# A nanobody interface with chloroplast ribosomal protein L9

The target is the chloroplastic 50S ribosomal protein L9 of Pentapetalae, or possibly one domain of it. The site consists mainly of helical surface, with adjoining loops and a short stretch of strand.

Target sequence: MHSSFRHMLSMFTFLQVKEEAQQLALIFETVGAFKVKRKGGKGKQIFGSVTAQDLVDIIKAQLQREVDKRVVDLPEIRETGEYIAELKLHPEVTARVKLNVSAN

Starting nanobody (VHH): QVQLVESGGGLVQSGDSLRLSCTASGRISDFVLMGWYRQAPGKRRELVADILLNGLLFYADSVKGRFTISRDNTKDTVYLQMNSLKPEDTAVYYCNAISFDEPASYWGKGTQVTVSS

The two are predicted to dock like this:
């Protein structure tokens, strides 16, 4: 009895995750870049870095949506500029998130 | 400053209908999307329905066929028609809007919907 119930719950959880992933991907496709500011260094260099955790925190703060940092594929960011992160939100859903990194 | 004000919540019986309204202080055409989320005690806030500026709609599986989202741009209002309500629909319902630039969510204060059996 319990194994069938747990299987059914797993199926419902999976479907809900995919639909949320599709909605998030559509939002990211439609909105502009998330702005990130860092202390500037020499030229276009920035002090510190921009990490997957930073992106997850920005998404939670600005959209109030949870994303696991392990799904984030973010290029190495050492300078100001525009970057694209890829989020593997679901095996069938990869979202592209635009970032605009600028100096204070 | 955008403010979102929900109305239409209440206590109803299983099988009843309710219509929620969310009125924006600005133009709803200025948002990427508007929608409804709900949160039951001890659970995370979950998406119920969205309507995008281009007219595309999204519904959670749990409400498909029972709930209908719509908008009236002339009144800057988004509606959620909730039919065939079930006790599991009991939650605080929040209006949500997402801006285009430097994307941000705007949230209403919520309206309680309670469905007794």

All structures and binding effects described here come from computation rather than measurement. Numbering is sequential along each chain and follows no antibody scheme. Residues belong to the binder unless identified as the target's. Each step modifies the working design, the best so far, and is compared with it.

## The CDR3 backbone and the CDR2 face

Step 1. The F100->Q form of the binder is predicted to grip the target about as tightly. This CDR3 residue forms a main-chain hydrogen bond with target G32, and glutamine preserves it, as expected for a bond that involves neither side chain. F100 stays.

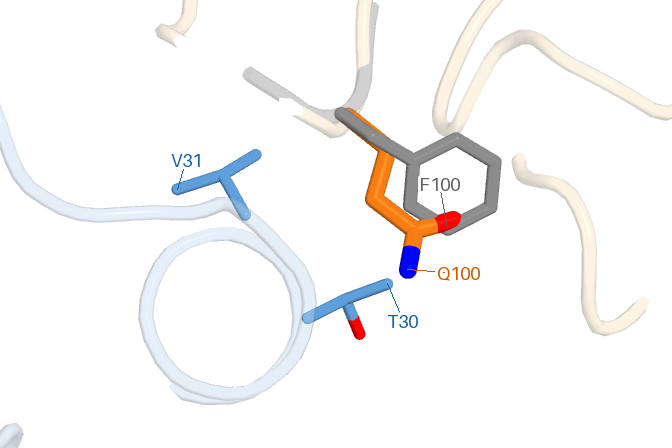
F100->Q beside target T30 and V31, with the old side chain in gray, the new one in orange and target residues in blue. Each close-up shows one of several predicted models, with close polar atoms joined by dashes; the description keeps to bonds found in a majority of the models.

Step 2. With L52->W, predicted binding gets far worse. L52 in CDR2 rests against target L26, whereas the tryptophan variant cannot be placed reliably. The indole may be too bulky for this helical surface, and the change is dropped.

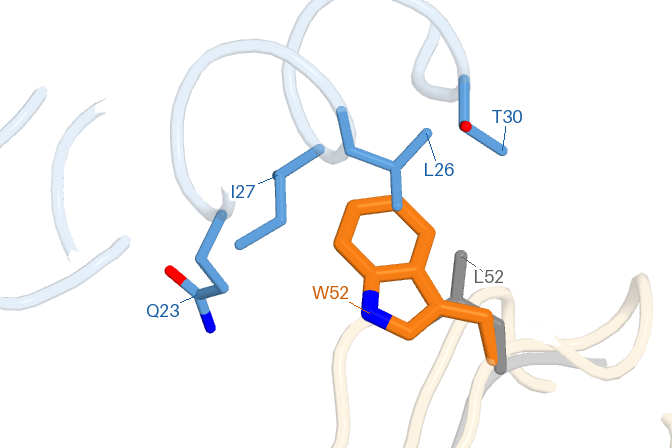
L52->W, overlaid on the earlier pose, with target Q23, L26, I27 and T30.

Step 3. A binder carrying F58->I and P103->D is expected to be far looser. F58 in CDR2 lies against target E19, while P103 in CDR3 contacts target V31 and F34 and makes a backbone hydrogen bond to target Q62. The variant has no dependable binding mode and is discarded. Losing the aromatic ring or placing a charge beside nonpolar residues could each be responsible.

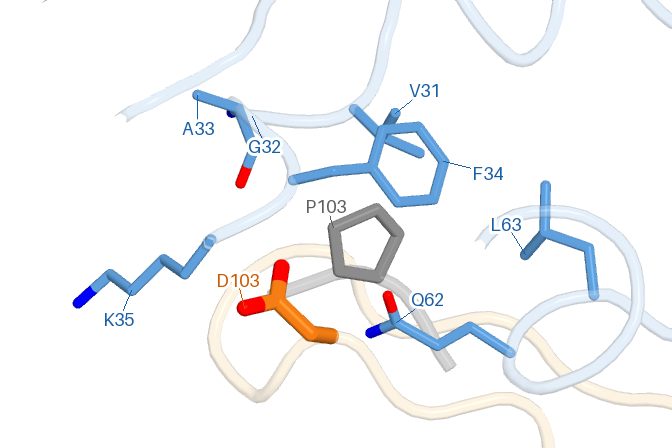
P103->D, overlaid on the earlier pose, with target V31 to K35, Q62 and L63.

Step 4. S105->R gives a large loss in computed affinity. S105 in CDR3 pairs its backbone with that of target Q62, and both touches target L63 and hydrogen-bonds to its backbone. Arginine leaves the complex poorly defined, perhaps because a long cationic side chain is hard to accommodate near target R65. Serine stays.

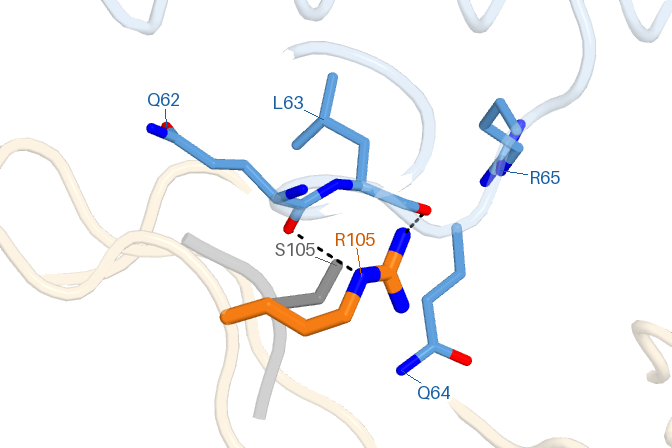
S105->R with target Q62, L63, Q64 and R65.

Step 5. F58->H is predicted to make the nanobody a far looser partner. Phenylalanine contacts target E19, but no trustworthy arrangement emerges with histidine. A smaller, more polar ring appears to be a poor substitute, so the starting sequence remains the working design.

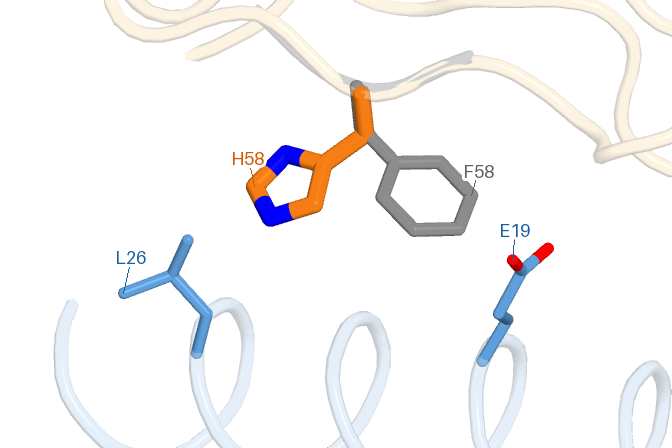
F58->H, overlaid on the earlier pose, with target E19 and L26.

Step 6. With A104->I, modelled binding improves. Alanine in this CDR3 position only grazes target Q62 and L63, and isoleucine only grazes Q62, so the contacts do not explain the gain. I104 enters the working design.

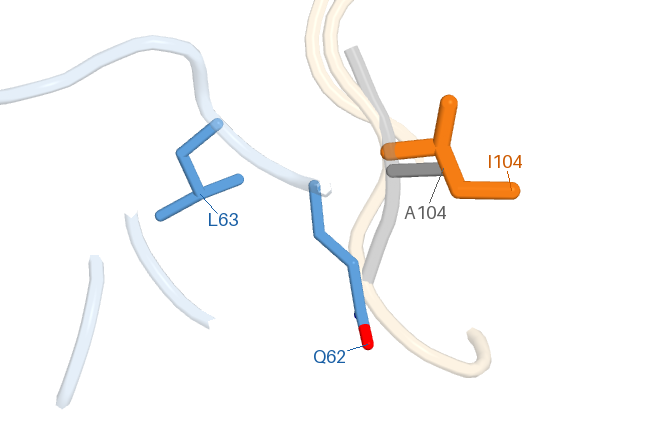
A104->I beside target Q62 and L63.

## The target surface from L26 to F34

Step 7. The L52->F form is predicted to grip the target far more tightly. Phenylalanine keeps leucine's contact with target L26 and extends to target I27, suggesting that a flat ring of this size covers the nonpolar helix face well. Elsewhere, F100 settles against target V31 and G32, and E102 gains a backbone hydrogen bond to target Q62. V32 gives up its contact with target V31, and E102 its packing against target K35. F52 is carried forward.

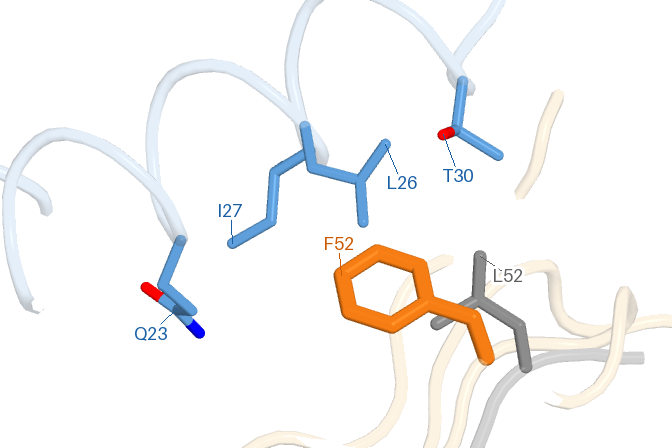
L52->F with target Q23, L26, I27 and T30.

Step 8. With P103->S, computed binding gets much worse. Proline sits among target V31, F34 and L63, with a backbone hydrogen bond to target Q62, while the serine variant finds no reliable position. Serine offers less nonpolar surface and frees a backbone that proline restrains, and either effect could matter. P103 stays.

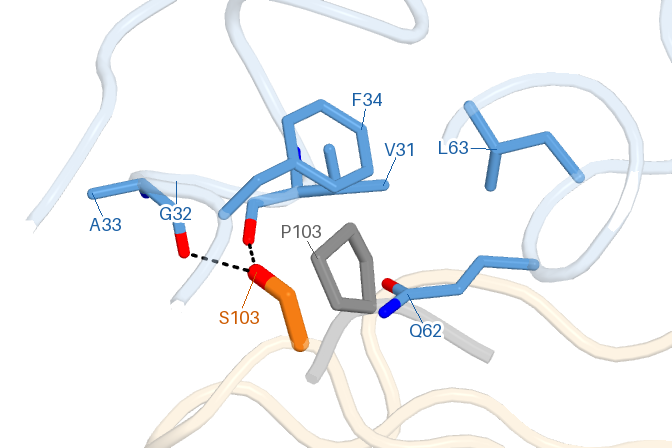
P103->S with target V31 to F34, Q62 and L63.

Step 9. The F100->T binder is expected to be looser than the working design. Threonine retains the main-chain bond to target G32 but loses the ring's packing against target V31 and G32. Other contacts also rearrange: the salt bridge from R44 to target E20 disappears, for example, and one from K64 to target E19 appears. The ring has gained packing since step 1, which may be why replacing it now carries a cost, although the substitutes also differ. F100 is retained.

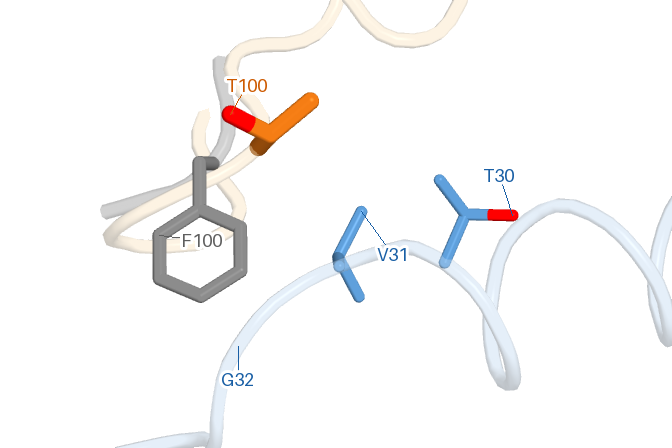
F100->T with target T30, V31 and G32.

Step 10. F52->V brings a large loss in predicted affinity. Valine touches target Q23 in place of L26 and I27, and the binder shifts. D50 gains a salt bridge to target R65, but Y37 and L47 lose their contacts with target Q23, and R44 its bridge to target E20. Valine is probably too short to cover the patch, and F52 stays.

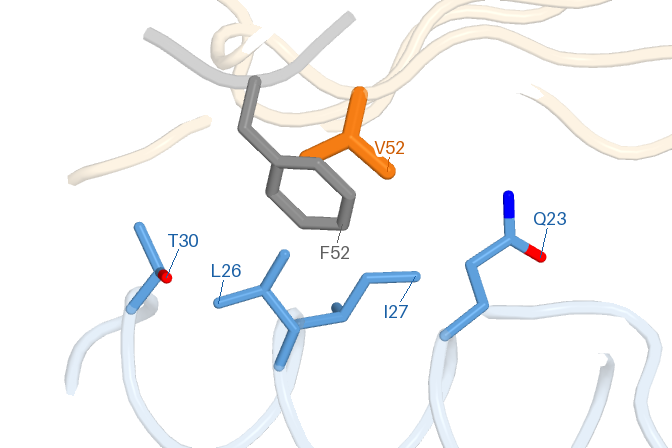
F52->V with target Q23, L26, I27 and T30.

## CDR1 and the edges of the site

Step 11. Together, I28->T and L56->R are predicted to make the nanobody a tighter partner. Position 28 in CDR1 has no persistent target contact in either form, and arginine at 56 in CDR2 lies against target L26 as leucine does. Hydrogen bonds from N96 and S105 to target R65 are lost. Arginine may suit the nearby acidic target E29, but neither change is tested alone, so neither can take the credit. Both are carried forward.

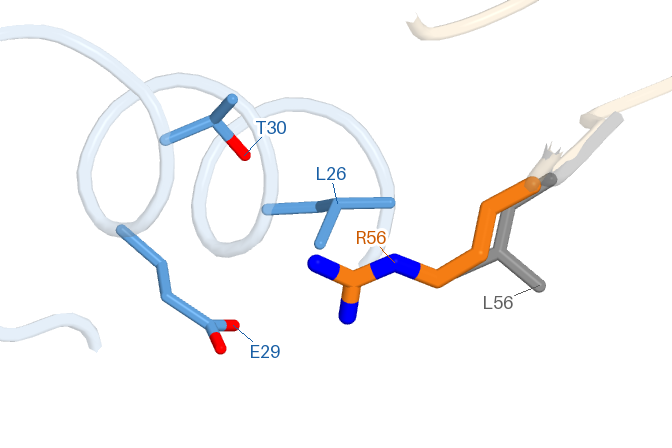
L56->R with target L26, E29 and T30.

Step 12. With S105->W, modelled binding deteriorates sharply. Tryptophan keeps serine's backbone pairing with target Q62 and its contact with target L63, and adds packing against target I27 and a hydrogen bond to the L63 backbone. However, E102 loses its bond to target Q62, and P103 its contact with target L63. The large ring may strain the fit of CDR3 despite the added contacts. The change is rejected.

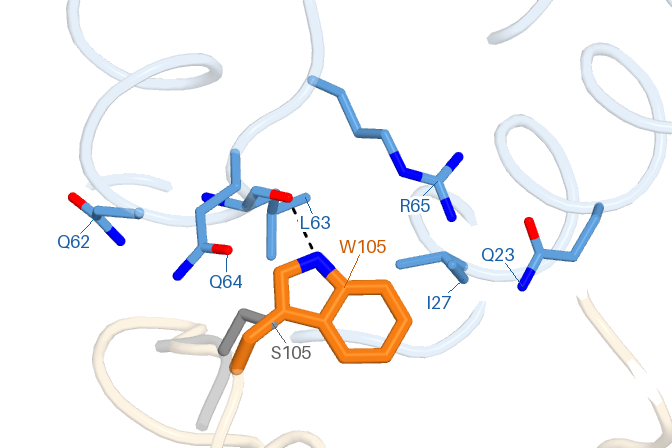
S105->W with target Q23, I27 and Q62 to R65.

Step 13. The F31->I form is computed to grip the target more tightly. Neither residue at this CDR1 position makes lasting contact with the target. Elsewhere, F58 gains contact with target E19, and D101 forms a salt bridge with target K35. The effect is presumably indirect, perhaps through the arrangement of the loops. I31 joins the working design.

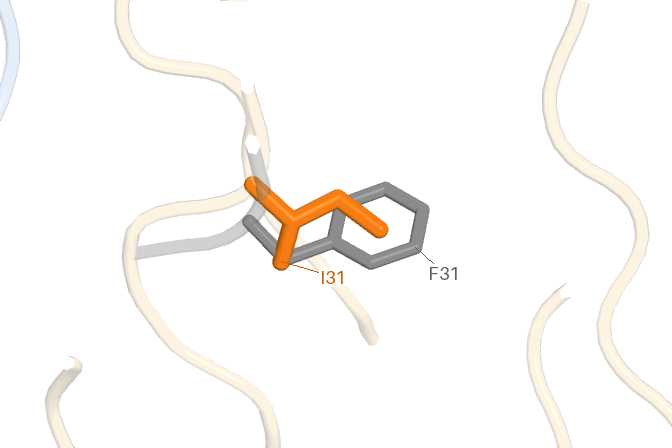
F31->I, with no target residue near enough to be drawn.

## Contacts around target L26 and Q62

Step 14. With F58->L and P103->F, predicted binding gets far worse. Leucine keeps the contacts of F58 with target Q22, Q23 and L26 but misses target E19. Phenylalanine at 103 lies against target Q62 and L63, without proline's backbone hydrogen bond or its contacts with target V31 and F34. The binder shifts, separating F52 from target T30 and I98 from target I27. A poor fit at 103 is plausible, though the two changes cannot be separated, and neither is kept.

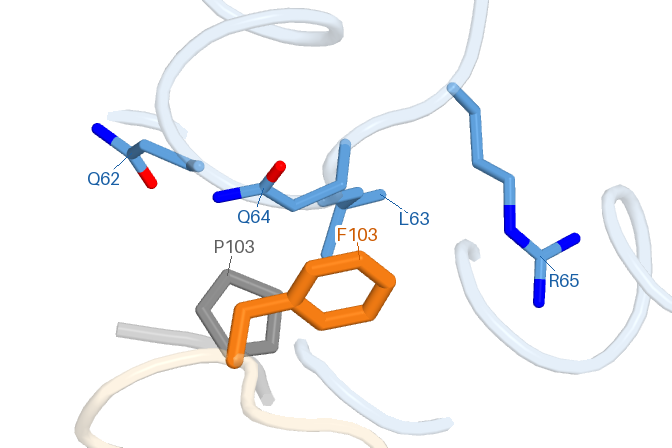
P103->F, with the old binder overlaid on the new pose, beside target Q62 to R65.

Step 15. The F52->I binder is expected to be much looser. In the working design the ring spans target L26 and T30, whereas isoleucine reaches only L26. Some contacts form elsewhere, but Y37, R44 and D61 lose polar links to target Q23, E20 and E19, respectively. Hydrophobicity alone seems insufficient without the reach and shape of phenylalanine, which stays.

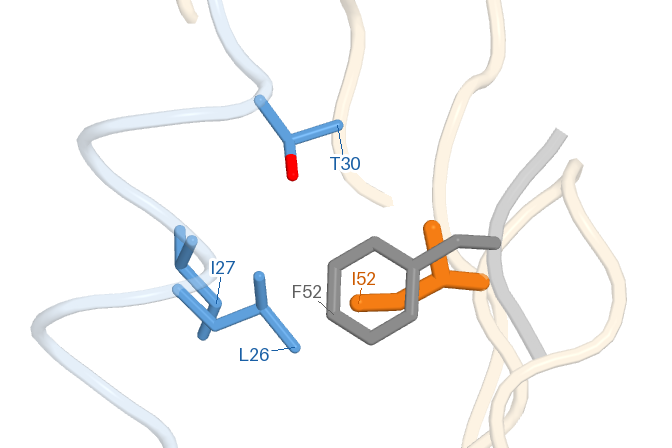
F52->I with target L26, I27 and T30.

Step 16. F58->R with E102->Q gives a large loss in modelled affinity. F58 covers target E19, Q22, Q23 and L26, and E102 makes a backbone hydrogen bond to target Q62. The variant cannot be positioned with confidence and is dropped. Since glutamine could in principle make the same backbone bond, loss of the ring is the likelier cause, but the pair does not establish this.

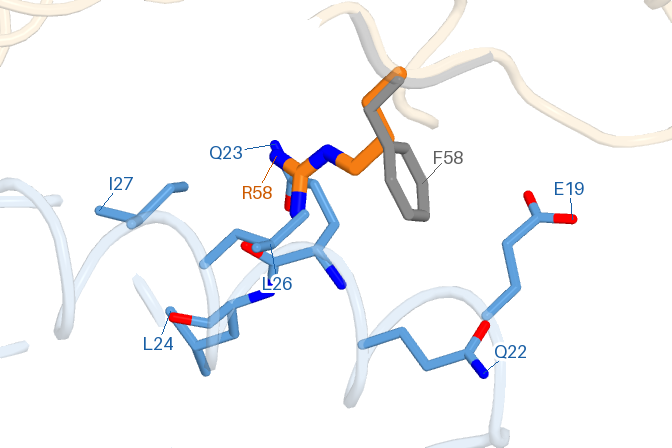
F58->R, overlaid on the earlier pose, with target residues including E19, Q22, Q23 and L26.

Step 17. S105->L is predicted to leave the nanobody an essentially unchanged partner. Leucine preserves the backbone pairing with target Q62 and the contact with target L63, and also touches target Q64. E102 and P103 lose the same contacts as with tryptophan, so those losses alone are unlikely to explain step 12. S105 stays.

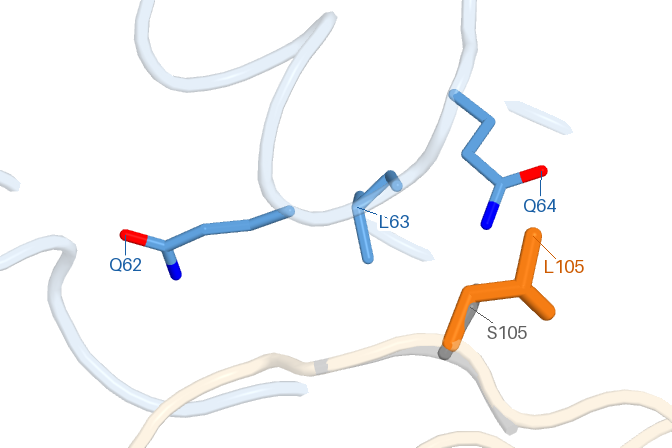
S105->L with target Q62, L63 and Q64.

Step 18. With F58->T and E102->L, computed binding deteriorates severely. The working design has F58 spread along the target helix and E102 bonded through its backbone to target Q62, while the variant yields no credible complex. Threonine probably cannot replace the ring's broad surface, although leucine at 102 may also contribute. Neither change is kept.

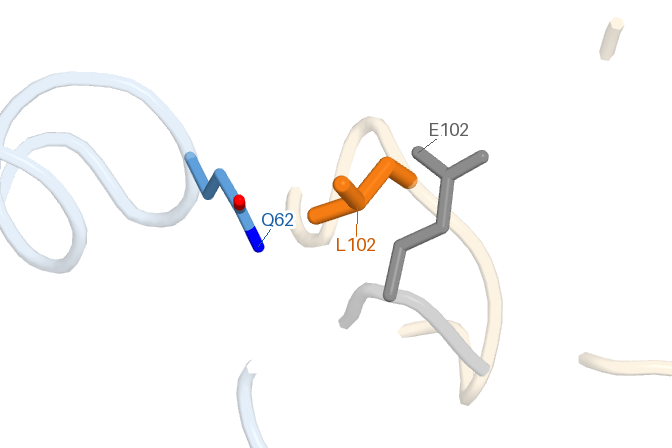
E102->L, overlaid on the earlier pose, with target Q62.

## The interface as a whole

The best design is the one reached in step 13. It carries I28->T, F31->I, L52->F, L56->R and A104->I, and is predicted to bind far better than the starting nanobody, with a confidently modelled interface.

Final sequence: QVQLVESGGGLVQSGDSLRLSCTASGRTSDIVLMGWYRQAPGKRRELVADIFLNGRLFYADSVKGRFTISRDNTKDTVYLQMNSLKPEDTAVYYCNAISFDEPISYWGKGTQVTVSS

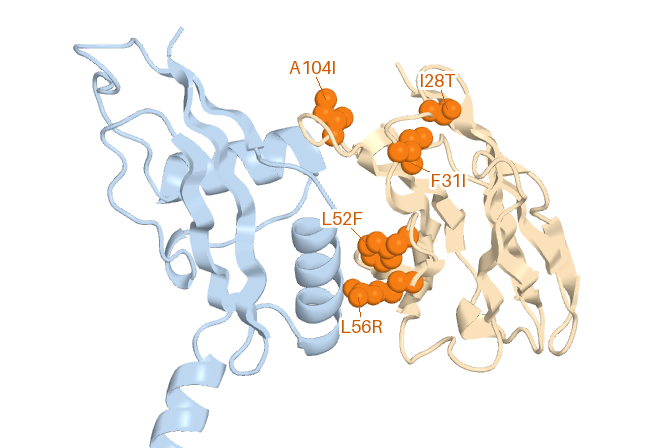
The final complex, with the target in pale blue, the binder in pale orange and side chains that differ from the start as orange spheres.

The predictions favor phenylalanine at both 52 and 58, covering the target helix around L26. At 52, leucine, valine, isoleucine and tryptophan all fare much worse. Every variant lacking F58 also fares much worse, though only histidine is tested alone. L33 and I98 add nonpolar contact with target I27. Around this core, Y37 and D50 hydrogen-bond to target Q23, and R44, R56 and D101 form salt bridges with target E20, E29 and K35, respectively, although the individual worth of these links is untested.

In CDR3, the predictions favor backbone hydrogen bonds to target G32 and Q62, proline at 103 against target V31, F34 and L63, and phenylalanine over threonine at 100. Position 105 accepts serine or leucine. Isoleucine is favored at 104, and at 31 in CDR1, with little or no direct contact. The models argue against polar replacements for P103, arginine or tryptophan at 105, and giving up either CDR2 phenyl ring.